# Nanobody variants against Ribonuclease P protein component 1

The target is Ribonuclease P protein component 1 from Ferroplasma, or possibly one domain of it.

Target sequence: MNANEVYLMEFIGKNITVKNSHNIKNVGIKGKLIDETKNMMYIWNGSKICSIQKSGTIFGIEFNEGAHYDINGDAILIKPEDRTKEKRKIYKKLRGYESR

Starting nanobody, numbered sequentially along the chain: EVKLVESGGGLVQPGGSLRLSCAASGFTFSILTVAWYRQTPGKQRDLVADIFIVGRTDYGDSVKGRFTISRDNTKNTVYLQMNSLKPEDTAVYYCTALLPSSATSGLASRSWGQGTQVTVSS

This is the structural model for those sequences.
């Protein structure tokens, strides 16, 4: 699976870490993704649900036995159920950050 | 652009120690999340350790308790102290850095160093 195709995957239930963010209070929050909306990730950290804005945030998401992917939250300001049908918008944002 | 230069790799016997260094330049060091990854031939890169901008750390399960990541913001340098080394720790170790995403950025912008070889064998 190429790195761009990960953006179309279901993230609910995956281990997720806030790797960096413009909202520095969120950096290092880690847990299980229990819900996702257009603008937010909801992470269960073992004690509480942490509400994290996607905008300005890089998430590390773990798949299949430690396969780690960095996901730019600004590329997925889309309802999770709409990501496949909106894939052209996602890929356009990702192309805009290639070597320029 | 973030530039990352690793040093400190080498050959060491099982049970030994090494300290890797990663010098960062070209960007404000204090807003970088820095992580060490490692890769053996034919395998994917594994996360070894993260150090976040607020000093919090996280470790891969296989190195927890043996490796310590730290940062010195006055020297723009991140260290990986590797103790109780095992043959399974043999890999190329990469220093990496992440910036916060911007409103116009869609791609995760992890920067990678060139890597330093660590070999653990008797």

All structures and binding changes here come from a computer model's assessment of each variant's interface, and none is measured.

1. Q: What happens when the starting binder takes D to T at position 50 and R to H at position 56, both in CDR2? A: It becomes a far poorer predicted binder, and the start remains the incumbent. Binder D50 forms a salt bridge with target K19, while R56 rests against target G28. The variant cannot be placed reliably. Losing the charge that pairs with K19 is a plausible cause, though the two edits are not separated.

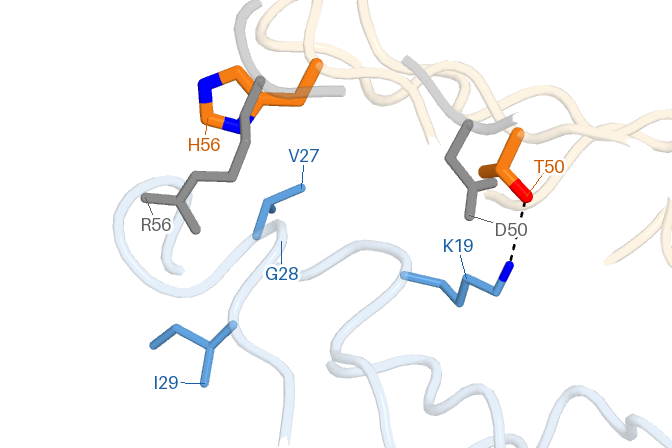
D to T at position 50 and R to H at position 56 near target K19 and G28, with old side chains gray, new ones orange and target residues blue. The close-ups each come from a single predicted structure, whose polar contacts are dashed; the description keeps to bonds found in a majority of the models.

2. Q: How does F to W at position 52, in CDR2, fare? A: It is predicted to be strongly deleterious. Binder F52 lies against target T17, K19, V27 and G28, and with tryptophan the model finds no dependable binding mode. Both side chains are aromatic, so the likely difficulty is fitting the larger double ring onto this patch.

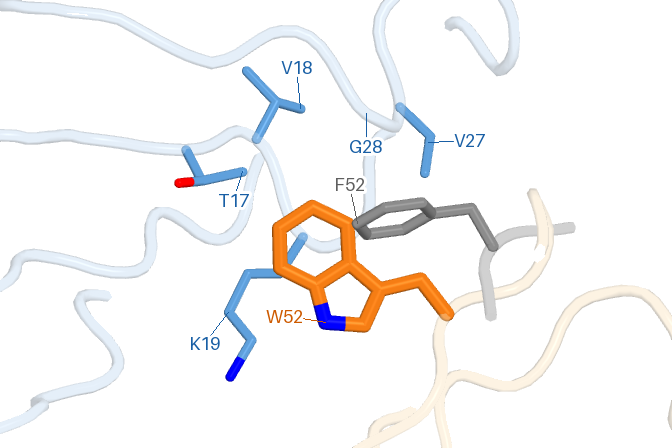
F to W at position 52, beside target T17, K19, V27 and G28.

3. Q: What follows from D to Y at position 50 with S to T at position 101? A: The pair is expected to hurt badly. In the incumbent, D50 pairs with target K19. S101, in CDR3, sits against target G56 and I58 and hydrogen bonds to H22, T57, N72 and D74. The new arrangement is uncertain. Tyrosine removes a charge and threonine adds a methyl group in a closely surrounded spot, so either could be responsible.

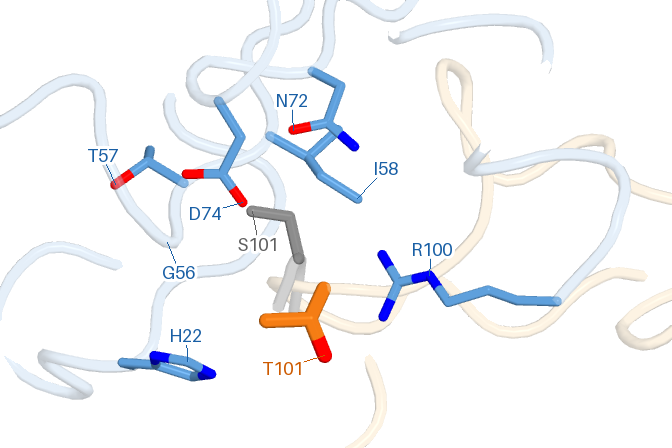
S to T at position 101, among target H22, G56, T57, I58, N72 and D74.

4. Q: What is the effect of D to Q at position 58 with A to R at position 108? A: The design is a much poorer predicted binder. D58, in CDR2, makes a salt bridge with target K30, and A108, in CDR3, only grazes target I58 and N72. No trustworthy complex emerges after the edits. Glutamine cannot keep the charge pair, and arginine may crowd the target surface.

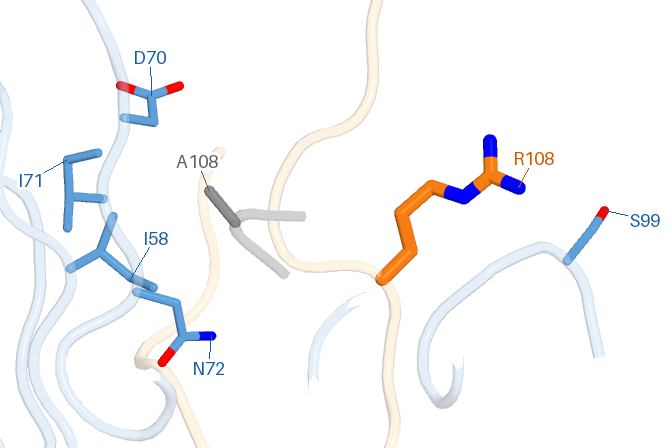
A to R at position 108, overlaid on the incumbent's pose near target I58, D70 and N72.

5. Q: What about A to N at position 108 alone? A: This edit is predicted to be neutral, and the incumbent stays. Alanine's faint contact with target I58 and N72 gives way to an asparagine with no lasting partner. The position seems to contribute little at this stage.

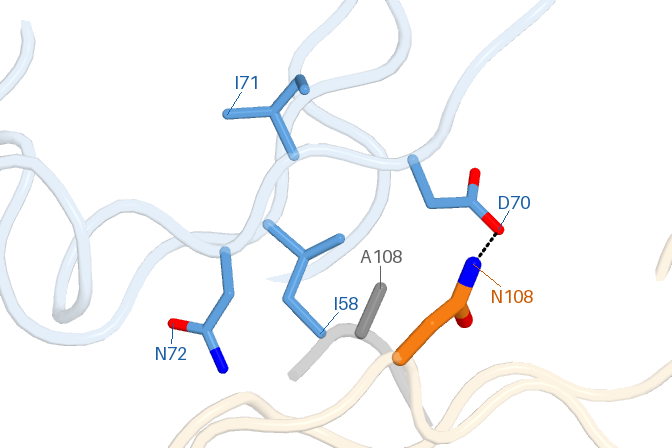
A to N at position 108, with target I58, D70, I71 and N72.

6. Q: How does the binder respond to S to Y at position 105, in CDR3? A: Predicted binding is about the same, so the edit is not kept. Serine brushes target Y97, whereas tyrosine leans on target K93. An aromatic ring can lie along a lysine's hydrocarbon stem, but an added contact need not improve the interface as a whole.

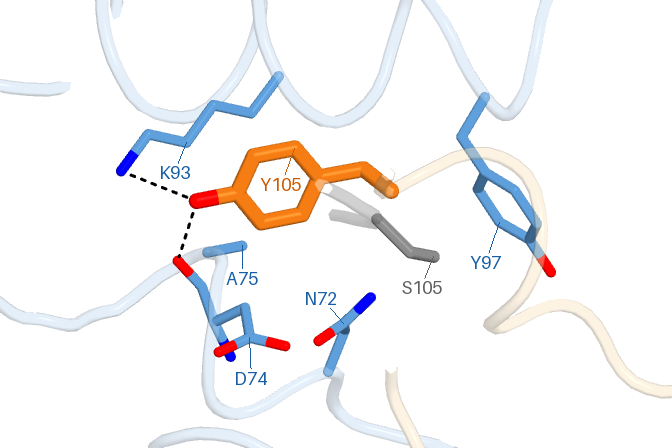
S to Y at position 105, near target K93 and Y97.

7. Q: What does T to W at position 104, also in CDR3, do? A: It is expected to hurt. Neither residue holds a steady contact with the target, but binder P100 loses its packing against target H22. The bulky ring may alter the loop's shape, which would let it affect the interface indirectly.

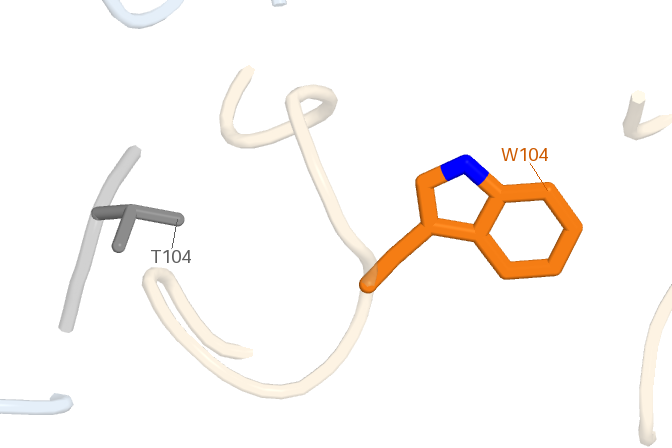
T to W at position 104, with the old binder overlaid on the new pose and no target residue near enough to draw.

8. Q: What comes of S to P at position 101 with G to L at position 106? A: The design is a better predicted binder and becomes the incumbent. Binder P101 gives up serine's hydrogen bonds to target T57, N72 and D74, keeps the backbone bond to H22, and fits against G56, T57 and I58. Where G106 hardly reaches the target, L106 covers target D74, A75, K93 and Y97 and bonds to N72 through its backbone. Elsewhere, binder T33 loses its packing with target N20. Leucine's added surface and proline's stiffening of the loop may outweigh the losses, but neither edit is tested alone.

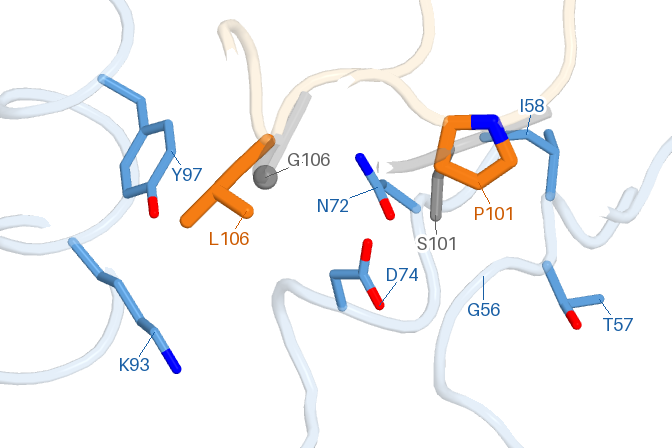
S to P at position 101 and G to L at position 106, with target G56, T57, I58, N72, D74, K93 and Y97.

9. Q: How do R to S at position 56 and A to L at position 108 compare with this incumbent? A: Together they are predicted to be deleterious. Serine drops R56's hydrogen bond to the backbone of target V27, while L108 gains packing against target I58, D70, I71 and N72. New contacts also appear at binder V54, T104 and L106. However, binder I31 loses its bond to target N20, and binder T33 and I53 lose their packing with target K19 and I24, respectively. The binder may be shifting to gain on one side at the other's expense.

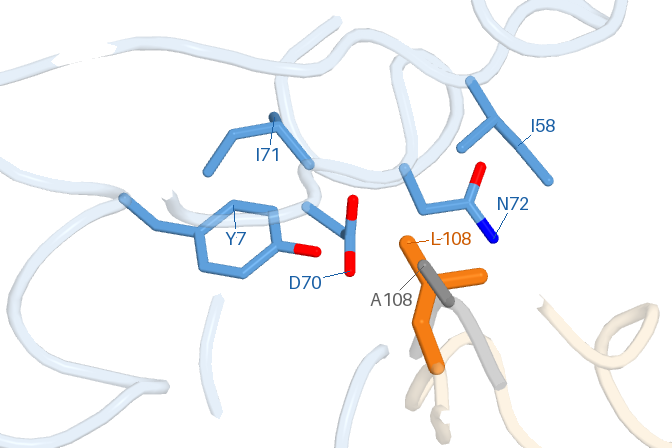
A to L at position 108, near target Y7, I58, D70, I71 and N72.

10. Q: What results from D to I at position 50 with L to N at position 107? A: This is a far poorer predicted binder, whose position on the target is unresolved. Isoleucine cannot replace D50's salt bridge with target K19, and polar asparagine is an unlikely substitute for L107's hydrophobic contact with target L94. Three different replacements of D50 now accompany large predicted losses, although each comes with a second edit.

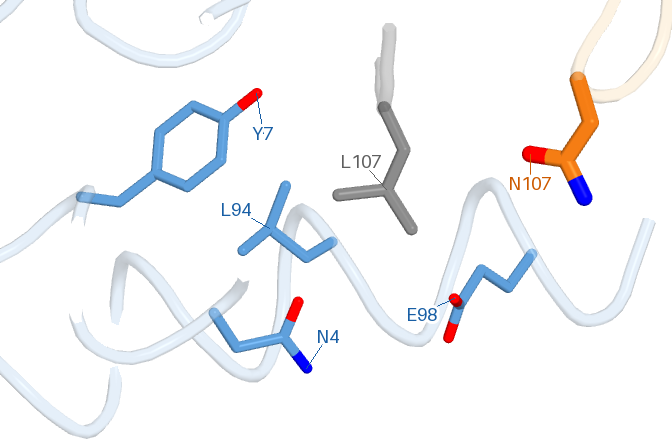
L to N at position 107, overlaid on the incumbent's pose near target N4, Y7 and L94.

11. Q: How does T to L at position 33 with L to I at position 107 turn out? A: The combination is expected to hurt greatly. T33, in CDR1, touches target K19 and hydrogen bonds to its backbone, while L107 meets target L94. The variant's contacts cannot be read with confidence. Leucine lacks threonine's hydroxyl, and isoleucine branches closer to the backbone than leucine, so lost bonding or altered shape could be the cause.

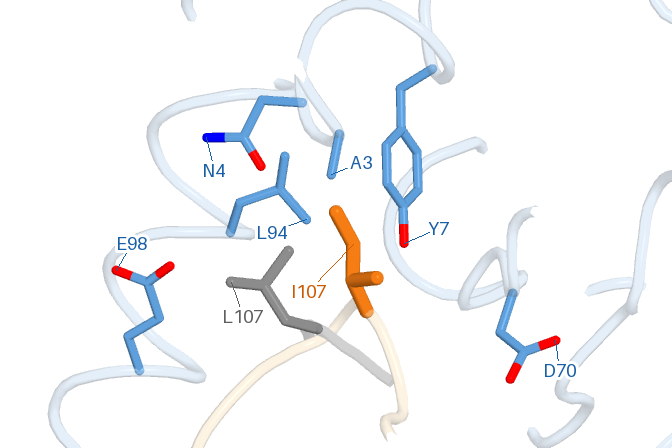
L to I at position 107, with target N4, Y7, D70 and L94.

12. Q: What happens with V to N at position 54, in CDR2? A: The edit is predicted to be beneficial and joins the incumbent. Valine only skims target I24 and V27, but asparagine hydrogen bonds to the backbone of both. These bonds probably explain the gain: even hydrophobic target residues offer polar main-chain groups to a well-placed amide.

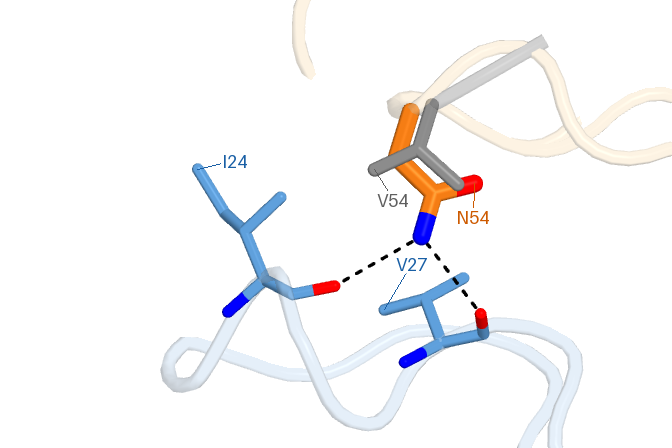
V to N at position 54, beside target I24 and V27.

13. Q: What is the effect of R to K at position 110, in CDR3? A: It gives a poorer predicted binder. Arginine forms a salt bridge with target D70 while lying near the like charge of target K19. Lysine keeps the bridge and packs against D70, and binder D50 gains packing with target K19. These contacts do not explain the loss.

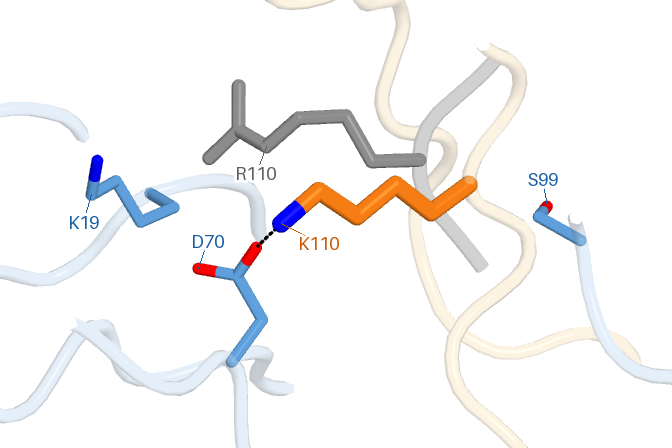
R to K at position 110, near target K19 and D70.

14. Q: What do T to I at position 33 and P to Y at position 100 bring? A: They are predicted to be highly deleterious. Binder I33 still touches target N20 but loses threonine's hydrogen bond and packing with K19. Y100 scarcely meets the target's N20 to H22 stretch, where proline sits closely. The backbone bonds from binder I31 and L98 to target N20 also vanish, as does binder I53's contact with target V27. The pair appears to loosen a network centred on target K19 and N20.

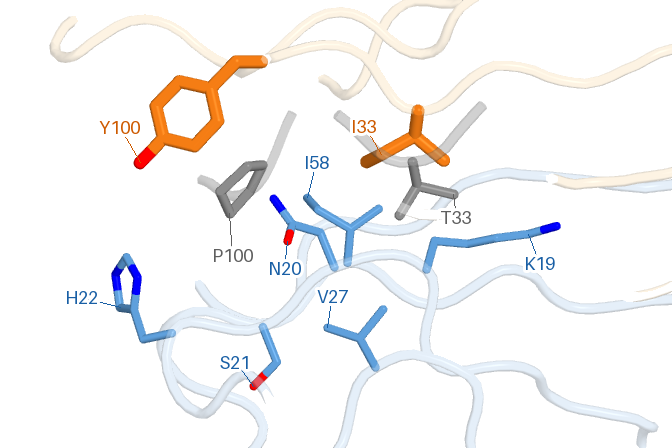
T to I at position 33 and P to Y at position 100, around target K19, N20, S21 and H22.

15. Q: How does R to M at position 56 fare? A: It is expected to make little difference, and the incumbent keeps arginine. A hydrogen bond to the backbone of target V27 is exchanged for packing against G28, while binder N54 gains packing with target V27. A positive charge therefore seems dispensable here.

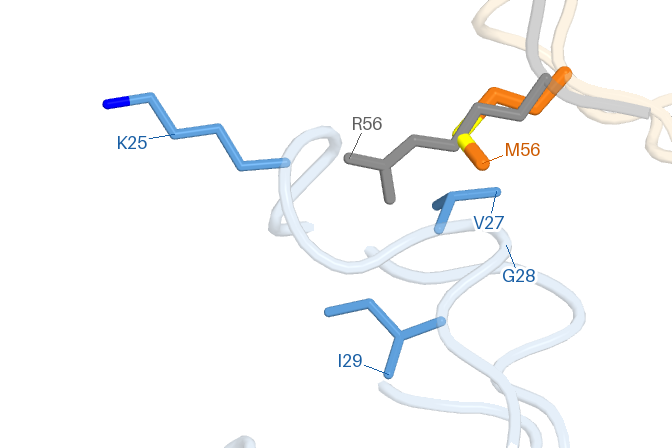
R to M at position 56, near target V27 and G28.

16. Q: What follows from D to R at position 58? A: The edit is expected to hurt severely. Binder D58 lies against target K30 in a salt bridge, and with arginine the model settles on no convincing complex. The edit is isolated, so this position clearly matters to the prediction, probably because attraction to K30 turns into repulsion from a bulkier side chain.

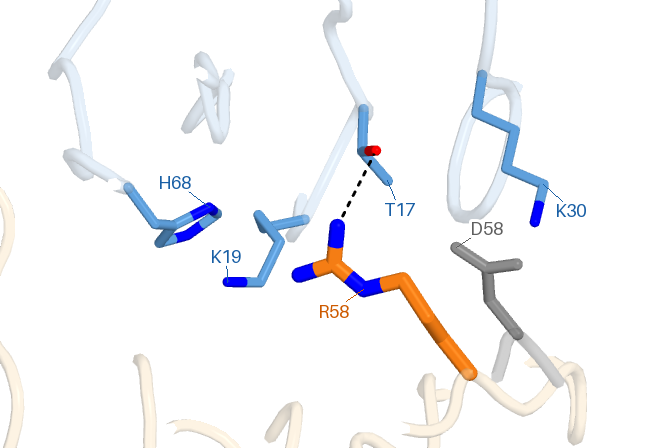
D to R at position 58, with target T17, K19, K30 and H68.

17. Q: What about F to H at position 52 with D to N at position 58? A: The result is a much poorer predicted binder, with no reliable placement. Histidine offers a smaller, more polar ring to the target's T17, K19, V27 and G28 patch. Asparagine keeps aspartate's shape but lacks the charge that pairs with target K30. Either change, or both, could account for the drop.

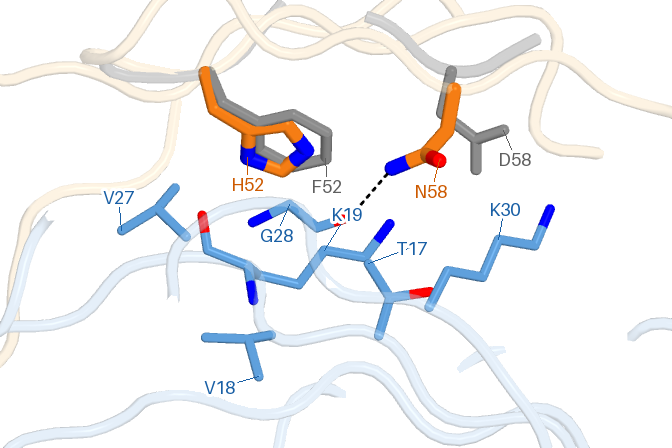
F to H at position 52 and D to N at position 58, near target T17, K19, V27, G28 and K30.

18. Q: What comes of I to S at position 31 with L to A at position 32, both in CDR1? A: The pair is expected to help, and both edits enter the incumbent. Binder S31 keeps the backbone bond to target N20, while A32 loses leucine's marginal touch there. The gains lie elsewhere: binder Y37 meets target H68, N54 packs against target V27, and S105 bonds to the backbone of target L94. Meanwhile, binder T33 loses packing with target K19, and binder L98 and P100 lose their contacts with target N20. Smaller side chains may let the binder settle differently, though their separate roles are unknown.

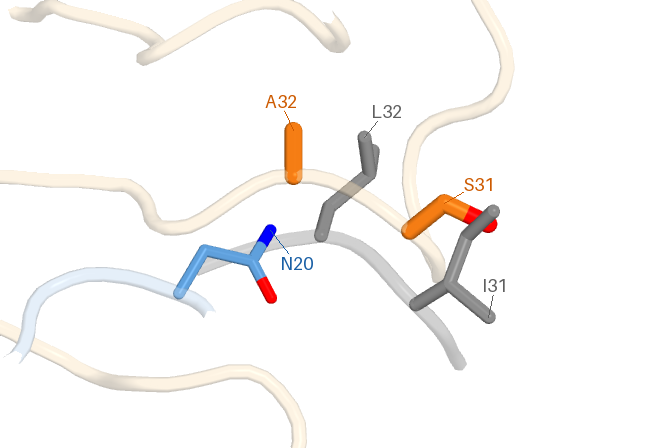
I to S at position 31 and L to A at position 32, beside target N20.

Design 18 is the best overall, a far better predicted binder than the start, with a confidently modelled interface. It carries I to S at position 31, L to A at position 32, V to N at position 54, S to P at position 101 and G to L at position 106.

Final sequence: EVKLVESGGGLVQPGGSLRLSCAASGFTFSSATVAWYRQTPGKQRDLVADIFINGRTDYGDSVKGRFTISRDNTKNTVYLQMNSLKPEDTAVYYCTALLPPSATSLLASRSWGQGTQVTVSS

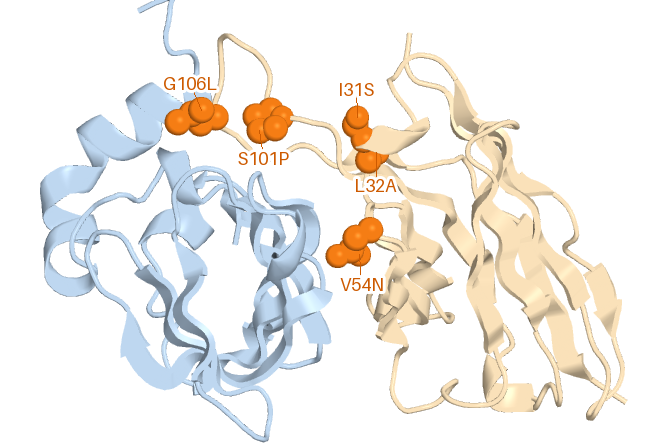
The whole final complex, with the target pale blue, the binder pale orange and side chains that differ from the start as orange spheres.

Against this target, the predictions favor acidic side chains at binder positions 50 and 58, facing target K19 and K30, and arginine at 110, facing target D70. They favor phenylalanine at 52, with threonine at 33 and asparagine at 54 to hydrogen bond to the target's backbone. In CDR3, they favor proline at 101 together with leucine at 106, and leucine at 107 against target L94. Small residues at 31 and 32 are favored as a pair. The evidence for positions 33, 50 and 107 also comes only from paired edits.

Methionine at 56, tyrosine at 105 and asparagine at 108 are each tolerated without predicted gain. The predictions argue against removing or reversing the two negative charges, enlarging the ring at 52, placing tryptophan at 104, swapping lysine for the arginine at 110, and giving up the hydroxyl at 33.